A helical minibinder on the FKBP-type domain of trigger factor

The binder covers a patch of aromatic and aliphatic side chains, bordered by loops and exposed strand backbone, on the FKBP-type prolyl isomerase domain of trigger factor from Bradyrhizobium diazoefficiens. All structures and binding outcomes described here are computed, and none comes from an experiment.

Target sequence: GDRVTINFKGTINGEVFEGGTGEGIQVVIGSNTFIPGFEEQLTGIGAGETRTLKVSFPKNYMNDKLAGQPAEFETTATSIEAPQDI

Starting binder sequence: SLPEAQFKKALGAIKRMLREKMKELGIDDEKIIEEFLKLAEREMKEAYRKILAKAPKMESDEEVVENIRMAAFLELAKMHKRIRKKKAELNQ

Here is the predicted structure of the unmutated complex.
């Protein structure tokens, strides 16, 4: 799948949580390496487009403050590379 | 095991991506790069240990894998912030 570079701001109940922001992060759609459900929501995103992605932390997640919490990631794609470009 | 395979996959991807990002930002000193990769590895191993400690409460190996994938993403984001901070320090 495409390699997407994103900036994101994650919130729980409208508040930014520690570790929930990132800049210049590369995600390969379909790699199944990172956040479950995150990659699928980036399908078809265009450069410069912002989407609000909805992801829940696993209920038994190791950080008790995050476990089971629904989070929203305001995510902007800054660049997109087709698989042939890597 | 499925969790172990996912952990190795995630760690490898993190190290490759962090090396690429550091070089993109002009951090070419291999000693500095190695220090960041070792830090990421140490933190991912600690996360994996904590996830495995909670694995008996989880419904399946697939749930353990989901936890590893989440932890890996947050570690990648955390390391990117450290790399950007290091770059800013080097520009001073």
């Amino acid at each position: 799948g495409d390699r997407v570079t994103i900036n994101f701001k994650g919130t729980i109940n409208g508040e930014v949580f520690e570790g929930g922001t990132g800049e210049g992060i590369q995600v390969v759609i379909g790699s199944n390496t990172f956040i479950p459900g995150f990659e699928e929501q980036l399908t078809g995103i265009g450069a410069g487009e912002t989407r609000t992605l909805k992801v829940s932390f696993p209920k038994n997640y190791m950080n008790d403050k995050l476990a089971g919490q629904p989070a929203e990631f305001e995510t902007t794609a800054t660049s997109i590379e087709a698989p042939q470009d890597i | 095991s499925l969790p172990e395979a996912q952990f190795k996959k995630a760690l490898g991807a993190i190290k490759r991506m962090l090396r690429e990002k550091m070089k993109e930002l002009g951090i070419d000193d291999e000693k500095i790069i190695e220090e960041f990769l070792k830090l990421a590895e140490r933190e991912m191993k600690e996360a994996y240990r904590k996830i495995l400690a909670k694995a008996p409460k989880m419904e399946s190996d697939e749930e353990v894998v989901e936890n590893i994938r989440m932890a890996a993403f947050l570690e990648l984001a955390k390391m990117h912030k450290r790399i950007r901070k290091k770059k800013a320090e080097l520009n001073q």

The binder's third helix lies across target F8, I25, F34, I35, F38, F57 and Y61. Its first helix runs beside target S31 to F34, and its second meets target M62. Each mutant is made from the parent sequence, the best design up to that point, and compared with it.

With K21->F, binding to the target probably persists unchanged. The lysine, in the first helix, hydrogen-bonds to the backbone of target G24, whereas phenylalanine finds no lasting partner. The bond appears dispensable, and the parent sequence stays.

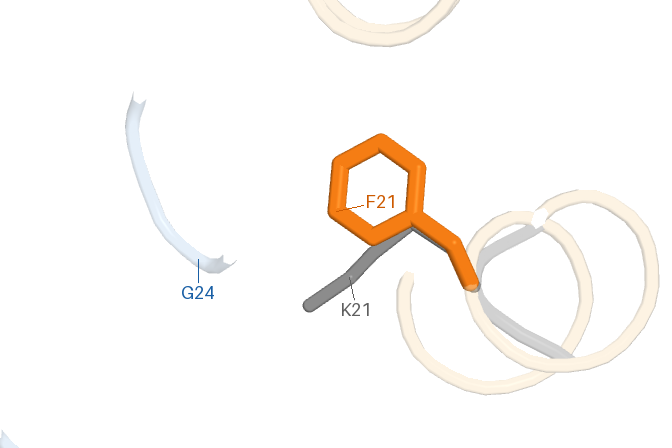
K21->F beside target G24, with the old side chain in gray, the new one in orange and target residues in blue. Each close-up shows one of several predicted models, with close polar atoms joined by dashes; the description keeps to bonds found in a majority of the models.

Carrying E66->K, the binder is predicted to hold the target about as before. Either side chain lies against target P36 from the third helix, which suggests that the contact relies on their methylene groups more than their charge. The edit is not kept.

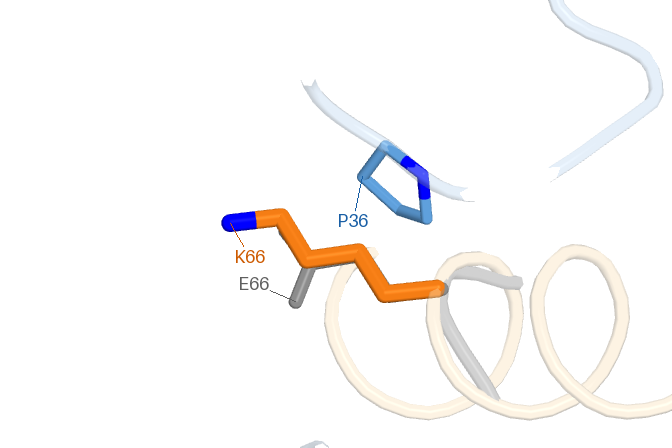
E66->K and target P36.

The computed affinity of K9->E + M70->F comes out even with the parent sequence. In the first helix, glutamate gives up the lysine's hydrogen bond to target S31 backbone and its contact with target T33. In the third, phenylalanine keeps the methionine's contacts with target I35, F57, P58 and Y61 and also reaches S56. The effects may cancel or both be small, and neither edit is retained.

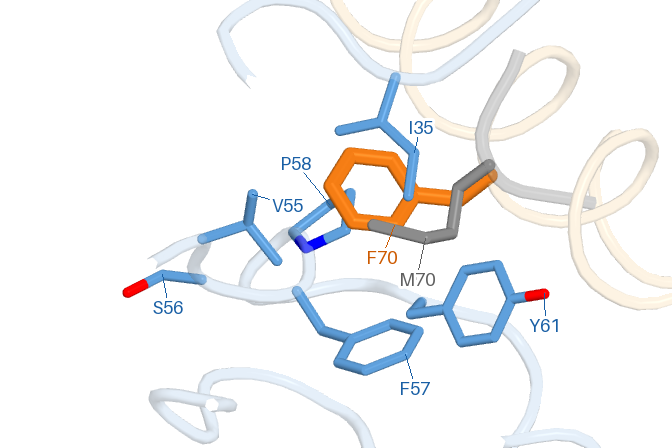
M70->F among target I35, V55, S56, F57, P58 and Y61.

The H80->F mutant is rated equivalent in predicted binding. Histidine, late in the third helix, rests on target I25, and phenylalanine touches both I25 and G24, while binder K21 loses its bond to G24. Either ring seems adequate here, and histidine stays.

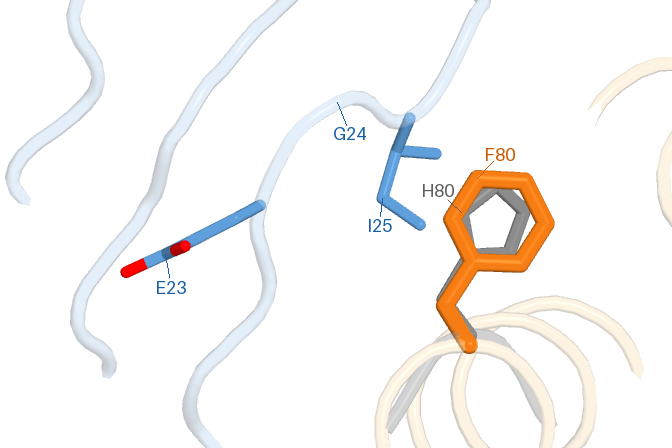
H80->F beside target E23, G24 and I25.

For E66->Q, binding probably remains as it is. Glutamine leans on target P36 just as glutamate does. With negative, positive and neutral side chains faring alike, charge seems unimportant at this position, and the parent sequence is unchanged.

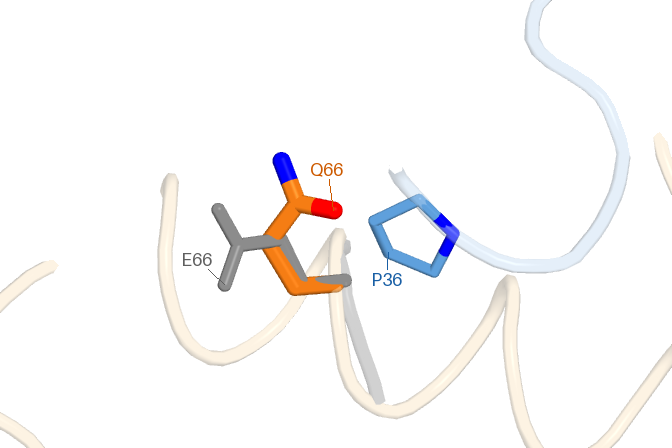
E66->Q and target P36.

Once M17->N + A47->I is introduced, the binder is predicted to bind more tightly. In the first helix, methionine lies against target F34, whereas asparagine contacts target Q26 and hydrogen-bonds to its backbone; binder A13 now touches F34. In the second helix, isoleucine replaces alanine against target M62, and binder I51 joins that contact. An amide suits exposed strand backbone and a larger aliphatic group suits methionine, so either edit could be responsible. Both pass into the new parent sequence.

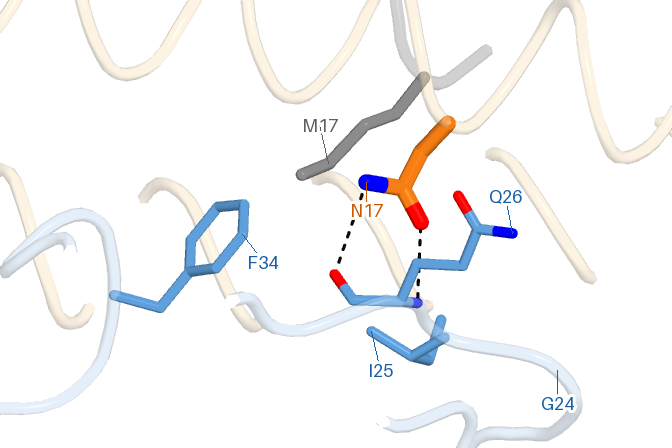
M17->N near target G24, I25, Q26 and F34.

In predicted affinity, A71->V + L76->K comes out far behind the parent sequence. Both positions are in the third helix. Alanine sits against target Y61, but valine only grazes Y61 and M62. Lysine keeps the leucine's contacts with target I25 and F34 and takes a hydrogen bond to target Q26 backbone, which binder N17 loses. A charge beside nonpolar groups or a branched residue in a tight space could each be costly, and both edits are discarded.

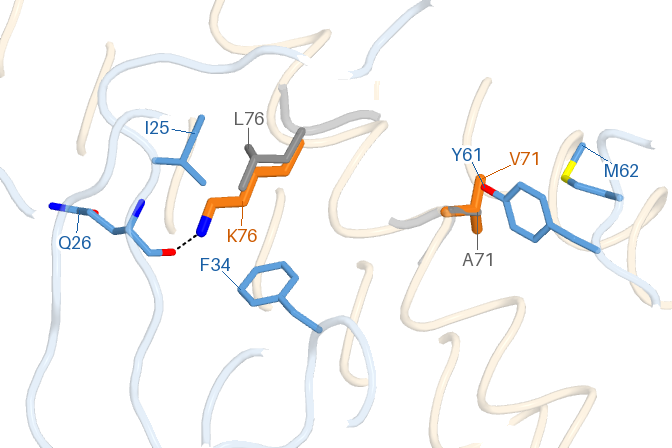
L76->K and A71->V with target I25, Q26, F34, Y61 and M62.

A72->Q is rated worse than the parent sequence in modelled binding. The alanine methyl fits against target F34, which glutamine hardly reaches, and neighbouring binder F73 loses contact with target I6. A longer, polar side chain probably fits poorly where the third helix approaches the ring so closely. Alanine stays.

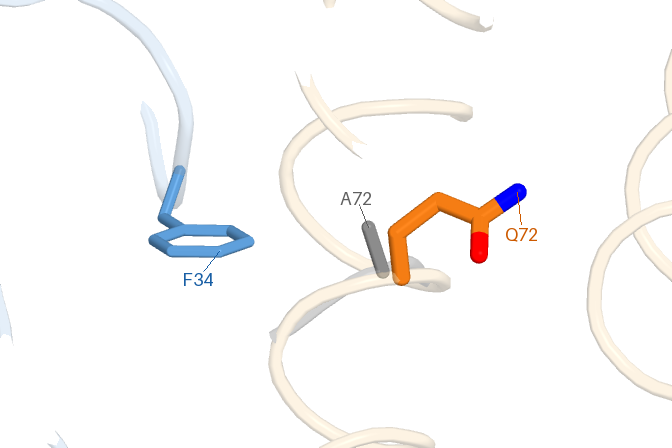
A72->Q beside target F34.

With Q6->A, binding is expected to hold steady. Glutamine, near the start of the first helix, hydrogen-bonds to the backbone of target N32 and T33, and alanine makes no persistent contact. Water may satisfy these peripheral groups nearly as well. The edit is not carried forward.

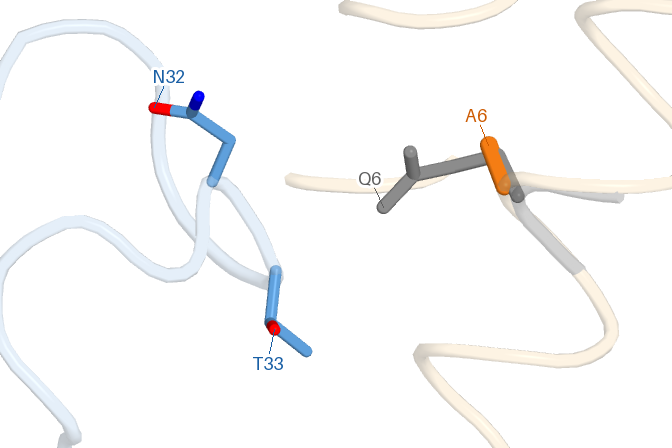
Q6->A near target N32 and T33.

After I47->V, the binder is predicted to grip the target much as before. Valine still touches target M62, although binder I51 no longer does. The extra carbon of isoleucine thus seems unnecessary, but the parent sequence keeps it.

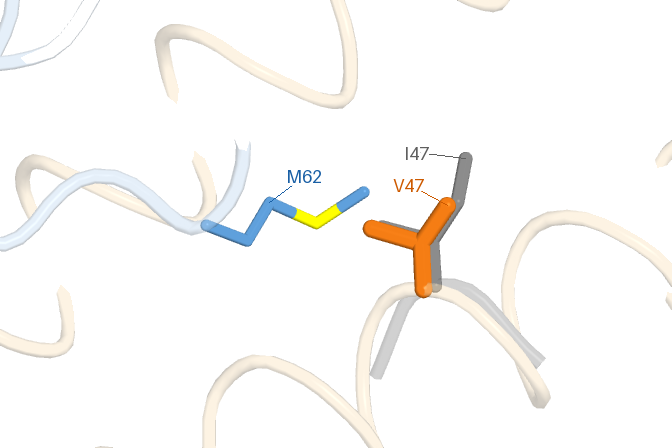
I47->V and target M62.

The computed affinity of F73->K falls far below that of the parent sequence. From the middle of the third helix, phenylalanine reaches target I6, F8, I25, F34, I35 and F38. Lysine retains only F8, F34 and I35 and brings a charge into this oily pocket with no salt bridge to offset it. The cost of shedding its water probably adds to the poorer fit, and the edit is dropped.

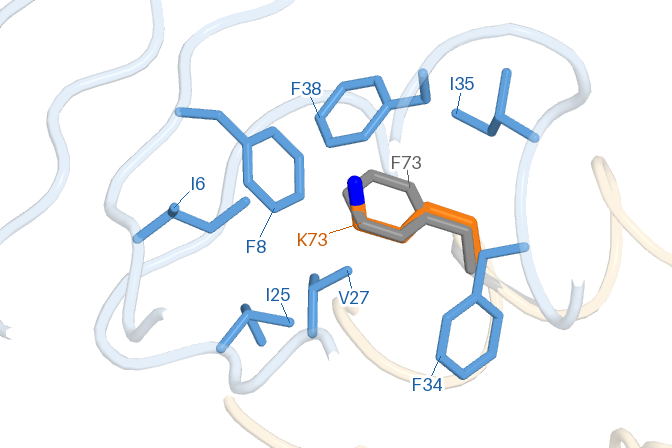
F73->K among target I6, F8, I25, V27, F34, I35 and F38.

M58->Q + R84->V is judged equivalent in predicted binding. Methionine, in the loop before the third helix, touches target N60, and arginine, near the end of that helix, skims target E23. Neither replacement keeps a regular contact, and binder E63 also loses its hydrogen bonds to target N60. These outlying interactions appear to contribute little, and the parent sequence stands.

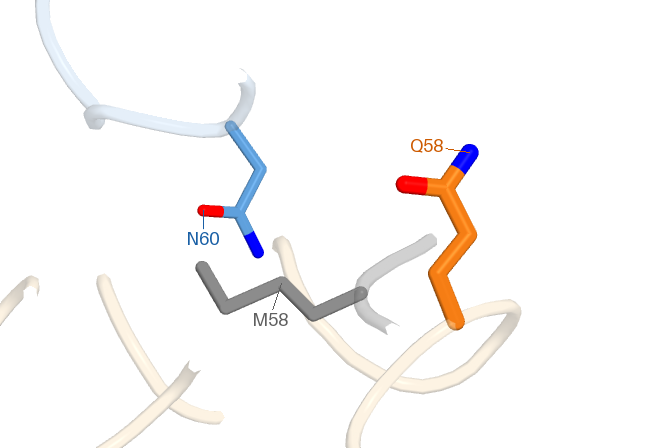
M58->Q near target N60.

For I51->T + M70->F, binding probably stays level. Threonine, in the second helix, largely gives up the isoleucine's contact with target M62. Phenylalanine keeps the methionine's partners and adds target P36, V55 and S56. Again the site accommodates the ring without a net gain, though a loss from the accompanying edit could mask a benefit. Neither edit is adopted.

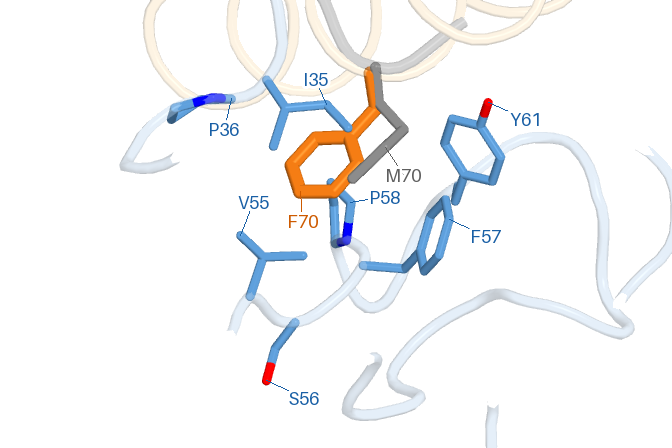
M70->F among target I35, P36, V55, S56, F57, P58 and Y61.

Given E63->Y + F73->Y, the binder is predicted to bind far more loosely. At the start of the third helix, tyrosine abandons the glutamate's hydrogen bonds to target N60. At position 73, tyrosine keeps target F8, F34, I35 and F38 but loses I6 and I25. Since the N60 bonds vanish without evident penalty in M58->Q + R84->V, a hydroxyl in the nonpolar pocket is the likelier cause, although this pair cannot prove it. Both edits are set aside.

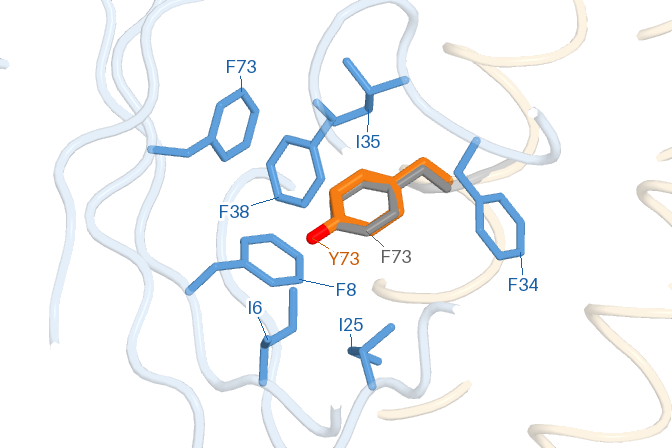
F73->Y with target I6, F8, I25, F34, I35 and F38.

Set against the parent sequence, K81->L comes out behind in predicted affinity. Lysine, late in the third helix, hydrogen-bonds to both the backbone and side chain of target T21. Leucine can do neither and finds no other stable contact, and binder F73 loses touch with target I25. The lysine may help secure this end of the helix, and it stays.

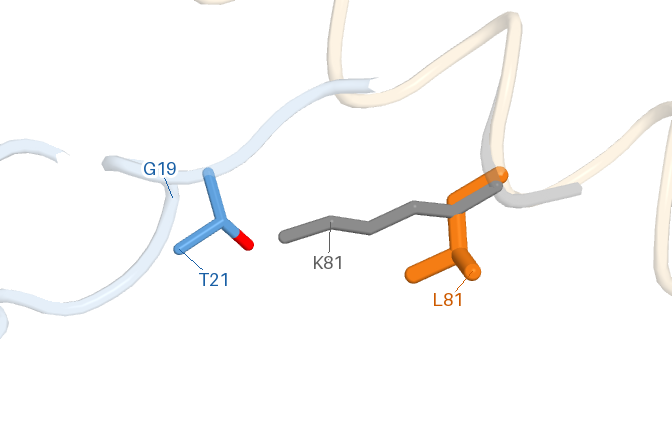
K81->L near target G19 and T21.

F73->M is rated better than the parent sequence in modelled binding. Methionine keeps the phenylalanine's contacts with target F8, I25, F34, I35 and F38, losing only I6. Elsewhere, binder R69 gains a backbone hydrogen bond with target I35, and binder K57 one with target N60. The pocket contacts alone do not explain the gain, but a flexible side chain with no charge or hydroxyl may let the helix settle more comfortably. The edit is kept.

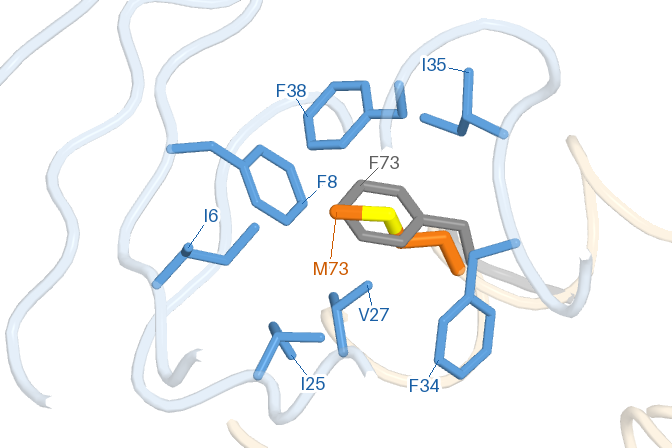
F73->M among target I6, F8, I25, V27, F34, I35 and F38.

The best design overall is therefore M17->N + A47->I + F73->M. Its predicted binding is far better than that of the starting binder, and its interface is modelled with confidence.

Final binder sequence: SLPEAQFKKALGAIKRNLREKMKELGIDDEKIIEEFLKLAEREMKEIYRKILAKAPKMESDEEVVENIRMAAMLELAKMHKRIRKKKAELNQ

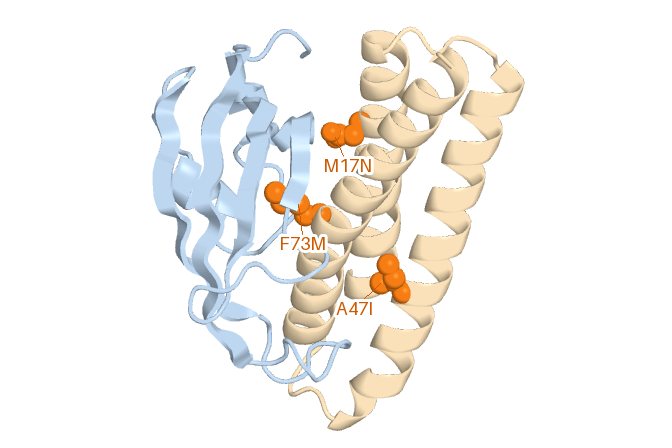
The whole final complex, with the target in pale blue, the binder in pale orange and side chains that differ from the start as orange spheres.

Against this target, the predictions favor a nonpolar core carried on the third helix. Binder position 73, facing target F8, I25, F34, I35 and F38, does best with methionine and next best with phenylalanine. Position 72 favors a small alanine against target F34, and position 70 accepts methionine or phenylalanine beside target F57 and Y61. Binder A71 and L76 are best left alone, on the evidence of their joint replacement. Binder R69 bonds to the backbone of target N32 and F34, but its importance is untested.

Around that core, the predictions favor a hydrogen-bond donor, lysine, at binder position 81 for target T21, and asparagine at 17 for target Q26 backbone combined with isoleucine or valine at 47 for target M62. Binder positions 6, 21, 66 and 80 tolerate the changes tried. The features to avoid are a charge, and probably a hydroxyl, in the central pocket, a long polar side chain at 72, and a nonpolar replacement for the lysine at 81.